The starting design is a 117-residue nanobody (VHH) set against a DUF1413 domain-containing protein from Psychrilyobacter, where it spans a helix, a strand and the adjoining loops.

Target sequence: MEAYLEVALKEIKQLKSGENFTLQELFKNYEWESLDIMKRTTLERMFLHAVESGEAQGIIILKKNQEGQQVYQKE

Starting nanobody: QVQLQESGGGLVQPGGSLRLSCAASGFISSVVQYRWYRQAPGEEREFVAFIAVRYGTTNYADSVKGRFTISRDNGKNTLYLQMNSLKPEDTAVYFCVANGREDDPSWGQGTQVTVSS

In silico complex, binder last:
Amino acid sequence: MEAYLEVALKEIKQLKSGENFTLQELFKNYEWESLDIMKRTTLERMFLHAVESGEAQGIIILKKNQEGQQVYQKE
Amino acid sequence: QVQLQESGGGLVQPGGSLRLSCAASGFISSVVQYRWYRQAPGEEREFVAFIAVRYGTTNYADSVKGRFTISRDNGKNTLYLQMNSLKPEDTAVYFCVANGREDDPSWGQGTQVTVSS
């Protein structure tokens, strides 16, 4: 799971200012679909923690979307 | 659900200092991050400073690093921005912002800072 988190932390550096995203959107479809529900939940929790702590710099937390996914915004 | 009220703005000479305050009330237990933004006339809002509620981690815009310090008083639910070595370019309305997991960000109404001779 830490390798997946590192990928996510890399991908957010490439985002443009003002871009909204979910964790799922940082991965190719086949990468995300290879994770079972428990692994997706763990990764979502790990990424949220990285954002809240400031490790994932320049990321704003927004409310969840209609699908229940946490939404983020690049500053 | 979170109400924010800024204070402490005013007119100051270049090189001077101000301390802004932001009083948070309402459902503040939901807040995970606080930020300061500023907006000069005719410009877009600009990020200034960030603090993580639980972890205390801070980050700053390059334009204010070494001059501004964000902090919190846990007992008073108050966010601060200490601004030193102020420049005319720092003239703006300053907003405090609260970010939580469940709601979009809450914004204060802003406080004017004017740096002029």

Residues are numbered sequentially along each chain, without an antibody numbering scheme. All structures and effects on binding described here are computed predictions rather than measurements.

The target's helix meets all three CDRs. Binder V32 rests against target E52, Y55 hydrogen-bonds to target H49, Q33 and T57 bond to the backbone of target V51 and S53 respectively, and R101 forms a salt bridge with target E52. At the strand, binder R35 bonds to the backbone of target I59 while pairing with target E75, which the framework's Y37 and F47 also contact. Binder D104 and P105 lie against target K63 and L62.

Each variant is compared with the baseline, the best design up to that point.

## Variant 1: R35M

R35M is predicted to render the binder less potent at binding the target. In CDR1, arginine supplies a hydrogen bond to the backbone of target I59, packing against I60 and a salt bridge with E75. Methionine offers neither charge nor a side-chain donor, which may explain why the variant cannot be placed reliably. R35 stays.

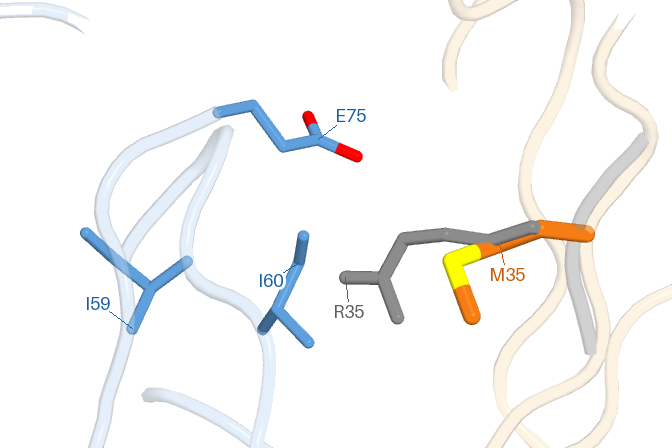
R35M laid onto the earlier pose, with the old side chain gray, the new one orange and target I59, I60 and E75 blue. Each close-up shows one of several predicted models, with close polar atoms joined by dashes; the description keeps to bonds found in a majority of the models.

## Variant 2: G100S/D103V

After G100S/D103V, the binder is expected to bind tighter. Both CDR3 positions only graze the target's I61 to K63 stretch, before and after. Nearby, binder E102 gains a salt bridge with target K64, while R101 loses its contacts with target L48 and Q70. The benefit may come from a resettling of the loop, though neither edit can be credited alone. Both enter the baseline.

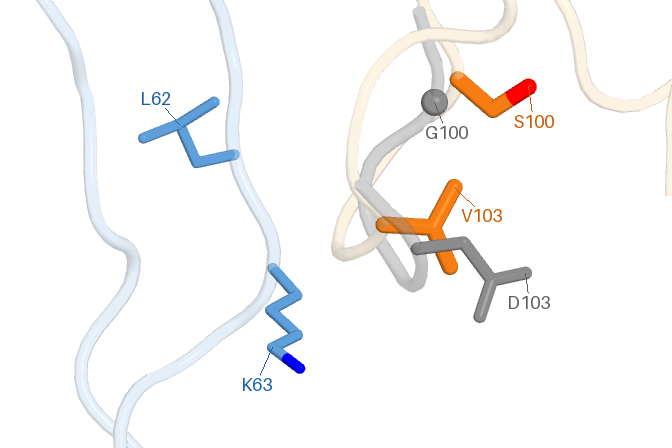
G100S and D103V beside target L62 and K63.

## Variant 3: R101K

Introducing R101K is predicted to leave binding essentially intact. Lysine preserves this CDR3 position's salt bridge with target E52 and adds contact with target L48, suggesting that either long, positive side chain can serve. The baseline keeps arginine.

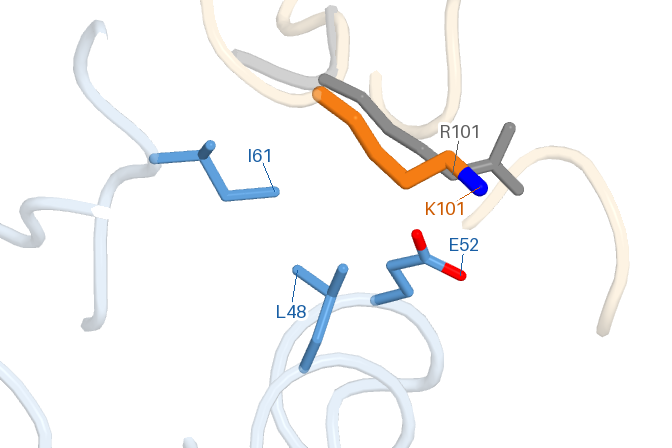
R101K with target L48, E52 and I61.

## Variant 4: Q33N/P105M

In the modelled complex, Q33N/P105M is an affinity-reducing change. Asparagine, one methylene shorter than glutamine, loses the hydrogen bond to the backbone of target V51. In CDR3, methionine keeps proline's contact with target I60 but not L62. Binder Y55 and T57 also lose their hydrogen bonds to the helix, so the disturbance appears to spread. Neither edit is kept.

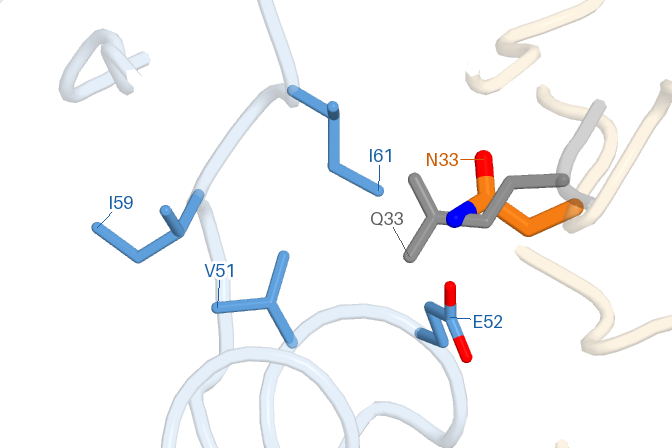
Q33N with target V51, E52, I59 and I61.

## Variant 5: T57M

Within the binder, T57M greatly decreases predicted affinity. This CDR2 threonine hydrogen-bonds to the backbone of target S53, and with methionine no dependable binding arrangement emerges. A short hydroxyl-bearing side chain seems to suit the end of the helix far better than a long nonpolar one. T57 stays.

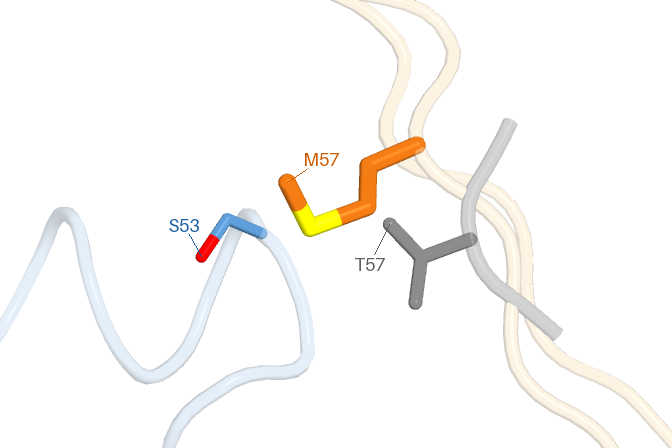
T57M beside target S53.

## Variant 6: F50V

F50V renders the binder neither more nor less potent in the prediction. The CDR2 phenylalanine lies against target G54, whereas the smaller valine makes no lasting contact. Meanwhile binder V32 and Q33 shift from helix to strand, with Q33 bonding to the backbone of target I59 and I61, which may offset the loss. The baseline retains F50.

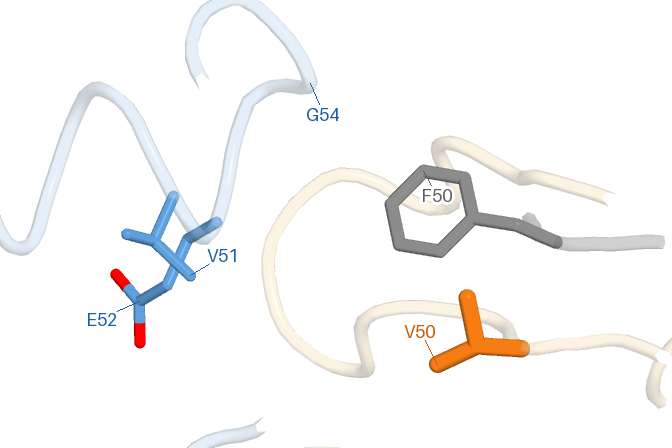
F50V with target V51, E52 and G54.

## Variant 7: R54N/D104N

After R54N/D104N, the modelled binder likely binds tighter. The contacts do not explain why. Binder position 54, in CDR2, has no consistent partner in either form, and N104, in CDR3, repeats aspartate's packing and backbone hydrogen bond at target K63. Each edit replaces a charge with a neutral amide, and both are carried forward.

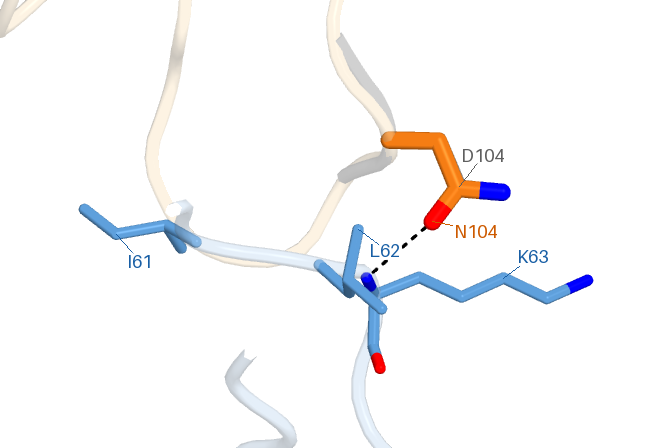
D104N with target I61, L62 and K63.

## Variant 8: R35E/P105S

Introducing R35E/P105S is expected to lower binding sharply. In the baseline, R35 engages target E75 and the I59 backbone, and P105 leans on target I60. The variant has no trustworthy placement. Glutamate would plausibly repel target E75, and serine may loosen CDR3, but their effects cannot be separated. Both edits are dropped.

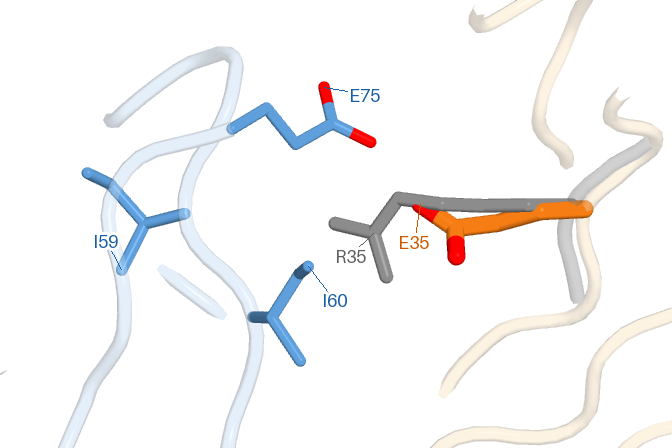
R35E laid onto the earlier pose, with target I59, I60 and E75.

## Variant 9: E102S/N104D

E102S/N104D is computed to be an affinity-neutral change. In CDR3, serine gives up the salt bridge with target K64 but still touches that residue and gains a hydrogen bond to target Q70, possibly an even trade. The restored aspartate meets target K63 just as asparagine does. The baseline is unchanged.

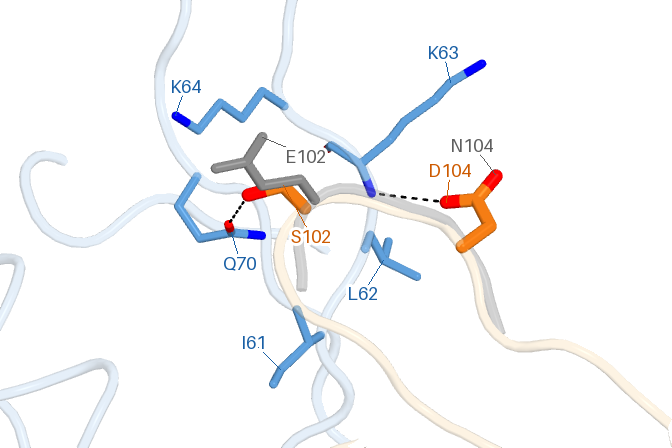
E102S and N104D with target I61, L62, K63, K64 and Q70.

## Variant 10: T57R/R101F

The T57R/R101F change steeply decreases the binder's predicted affinity. It removes both the hydroxyl that bonds to the backbone of target S53 and the positive charge that pairs with target E52. Losing these polar links to the helix together may be why the complex cannot be modelled with confidence. Neither edit is retained.

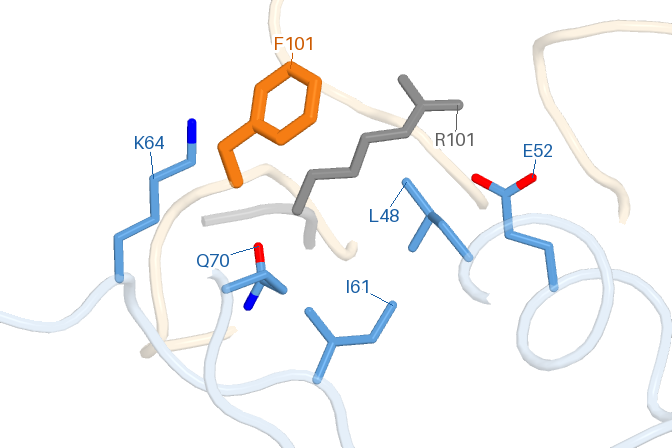
R101F with target L48, E52, I61, K64 and Q70.

## Variant 11: Y55L/E102Q

Y55L/E102Q leaves the binder's predicted potency about the same. In CDR2, leucine gives up tyrosine's hydrogen bond to target H49 and its spread over the helix, merely brushing target S53. Glutamine stays against target K64 without a salt bridge. Those lost contacts therefore look dispensable in this setting. The baseline stands.

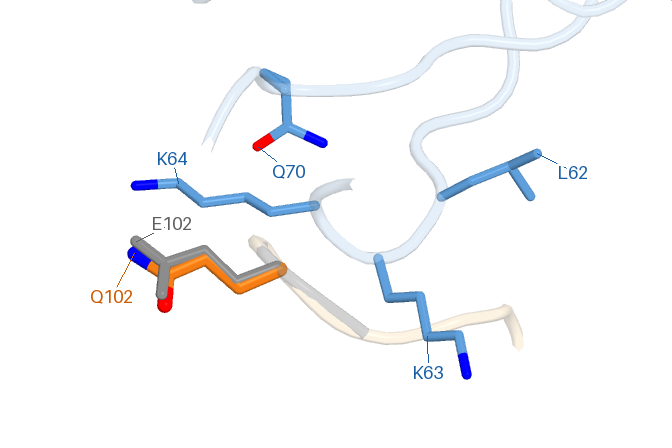
E102Q with target L62, K63, K64 and Q70.

## Variant 12: T57K/N99L

After T57K/N99L, the binder is expected to bind more loosely. Lysine loses threonine's hydrogen bond to the backbone of target S53, and leucine, in CDR3, loses asparagine's to the backbone of target I61. Both new side chains only skim the surface, and fresh contacts from binder Q33 and R101 apparently fail to compensate. The pair is discarded.

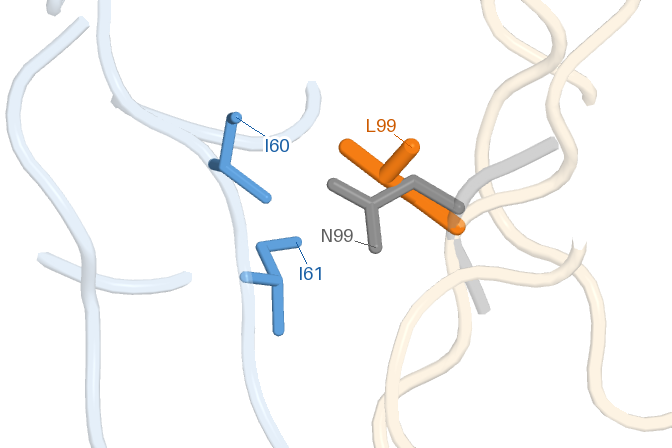
N99L beside target I60 and I61.

## Variant 13: E102V

Introducing E102V is predicted to raise binding. Valine abandons the salt bridge with target K64 and only grazes target K63. Elsewhere, binder Q33 gains a hydrogen bond to the backbone of target E52 and the R101 backbone bonds to target Q70, while N99 lets go of target I61 and Y55 of H49.

The benefit is probably indirect. Branched valine may shape CDR3 in a way that serine and glutamine, each tried in a neutral pair, do not. E102V joins the baseline.

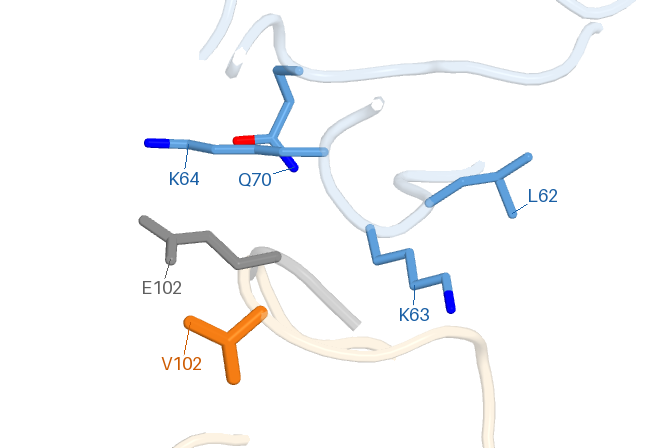
E102V with target L62, K63, K64 and Q70.

## Variant 14: Y55V/T57I

For the modelled complex, Y55V/T57I is a strongly affinity-reducing change. Both new CDR2 residues touch target S53, but valine loses tyrosine's contact with target E52, and isoleucine, though branched like threonine, cannot bond to the S53 backbone. Binder Q33 and R101 also lose hydrogen bonds. Earlier variants make the missing threonine hydroxyl a likely contributor, although this pair does not isolate it. Neither edit is kept.

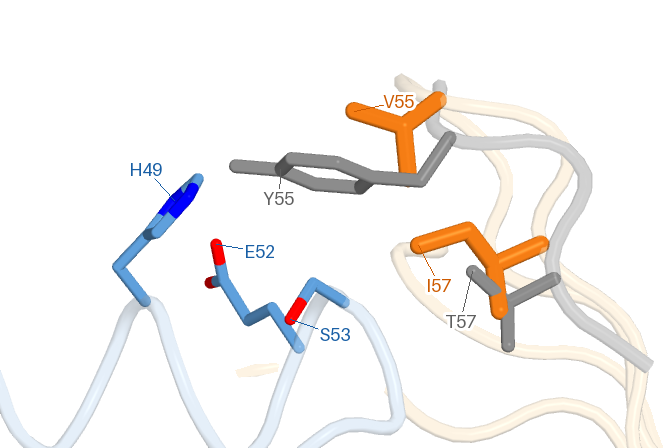
Y55V and T57I with target H49, E52 and S53.

## Variant 15: V32K/P105Y

Within the binder, V32K/P105Y greatly decreases computed affinity. Compact V32 and P105 sit against target E52 and L62 respectively, and their replacements yield no well-defined complex. Lysine could in principle pair with target E52, but the larger side chains may crowd the interface, and CDR3 may miss proline's rigidity. The baseline stands.

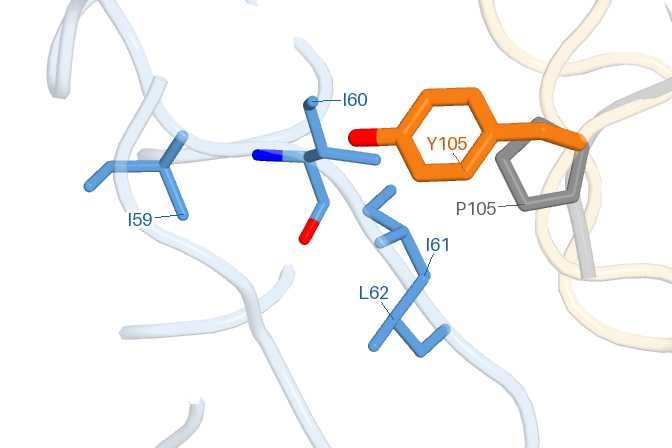
P105Y laid onto the earlier pose, with target I59, I60, I61 and L62.

## Variant 16: V32Y/F50P

V32Y/F50P is predicted to render the binder far less potent. The baseline residues touch target E52 and G54 respectively, while the variant's position on the target is uncertain. Since F50V is tolerated, loss of the phenyl ring alone is an unlikely cause. Proline may distort the binder's strand at the start of CDR2, or tyrosine may be too bulky in CDR1. Both edits are dropped.

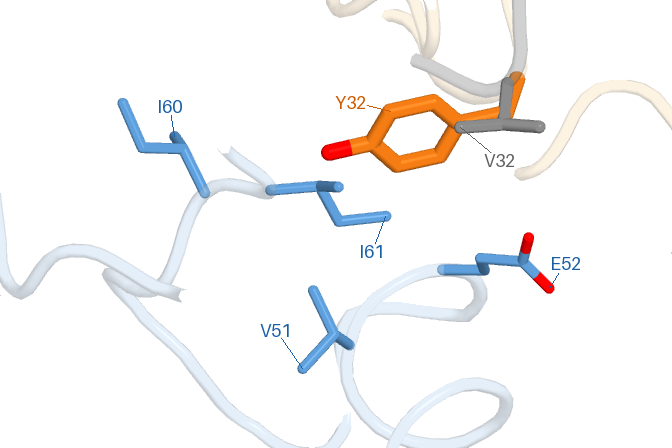
V32Y with target V51, E52, I60 and I61.

## Variant 17: A52Y

After A52Y, the binder is expected to bind much tighter. The CDR2 alanine touches only target S53. Tyrosine reaches across target V51, E52 and I61 and hydrogen-bonds to the backbone of target I59. Binder V32 and Q33 move from helix to strand, where Q33 bonds to the backbone of target I59 and I61.

A similar shift accompanies the neutral F50V, so the gain probably owes much to tyrosine itself, whose ring bridges helix and strand while its hydroxyl can satisfy a backbone group. The edit is kept.

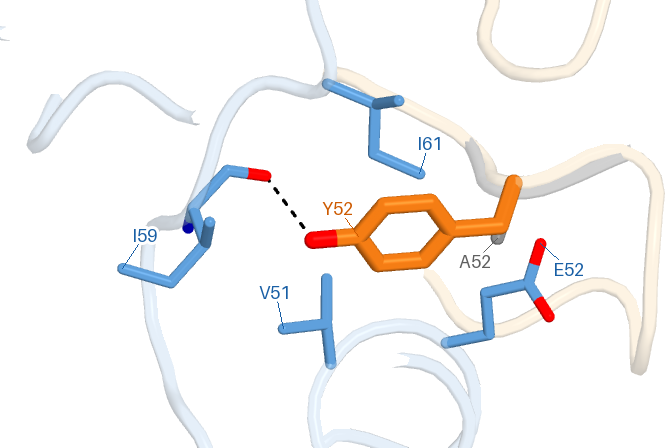
A52Y, with the old binder laid onto the new pose, beside target V51, E52, I59 and I61.

## The resulting design

The best design overall carries A52Y/R54N/G100S/E102V/D103V/D104N. It is predicted to bind far better than the starting nanobody, and its interface is modelled with confidence.

Final nanobody: QVQLQESGGGLVQPGGSLRLSCAASGFISSVVQYRWYRQAPGEEREFVAFIYVNYGTTNYADSVKGRFTISRDNGKNTLYLQMNSLKPEDTAVYFCVANSRVVNPSWGQGTQVTVSS

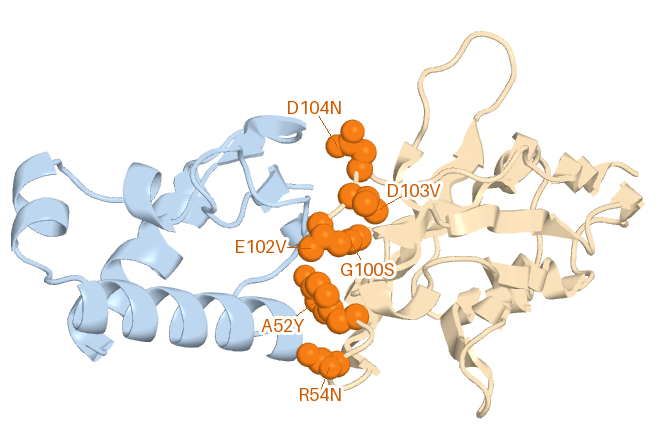
The whole final complex, with the target pale blue, the binder pale orange and side chains that differ from the start as orange spheres.

## What this target asks of a binder

The predictions favor a binder that hydrogen-bonds to the target's exposed backbone and covers the nonpolar surface beside it. Tyrosine at binder position 52 does both. The amides of Q33 and N99 engage the target's strand, with compact V32 against target I61, while T57 holds the helix, now through the backbone of target E52. Binder N54 also bonds to that glutamate, and framework Y37 and F47 meet target E75. Arginine is preferred at binder position 35, although in the final complex its only contact is with target I60.

In CDR3, the favored design has uncharged residues at 102 to 104, and the backbone of S100 and R101 pairs with that of target K63 and K64. A salt bridge to target K64 appears unnecessary, and binder positions 50 and 55 can tolerate valine and leucine respectively.

The predictions argue most clearly against replacing binder T57 or R35, since every variant that does so fares worse. On the weaker evidence of paired edits, they also discourage shortening Q33, making N99 nonpolar, enlarging V32, replacing P105 or putting proline at position 50.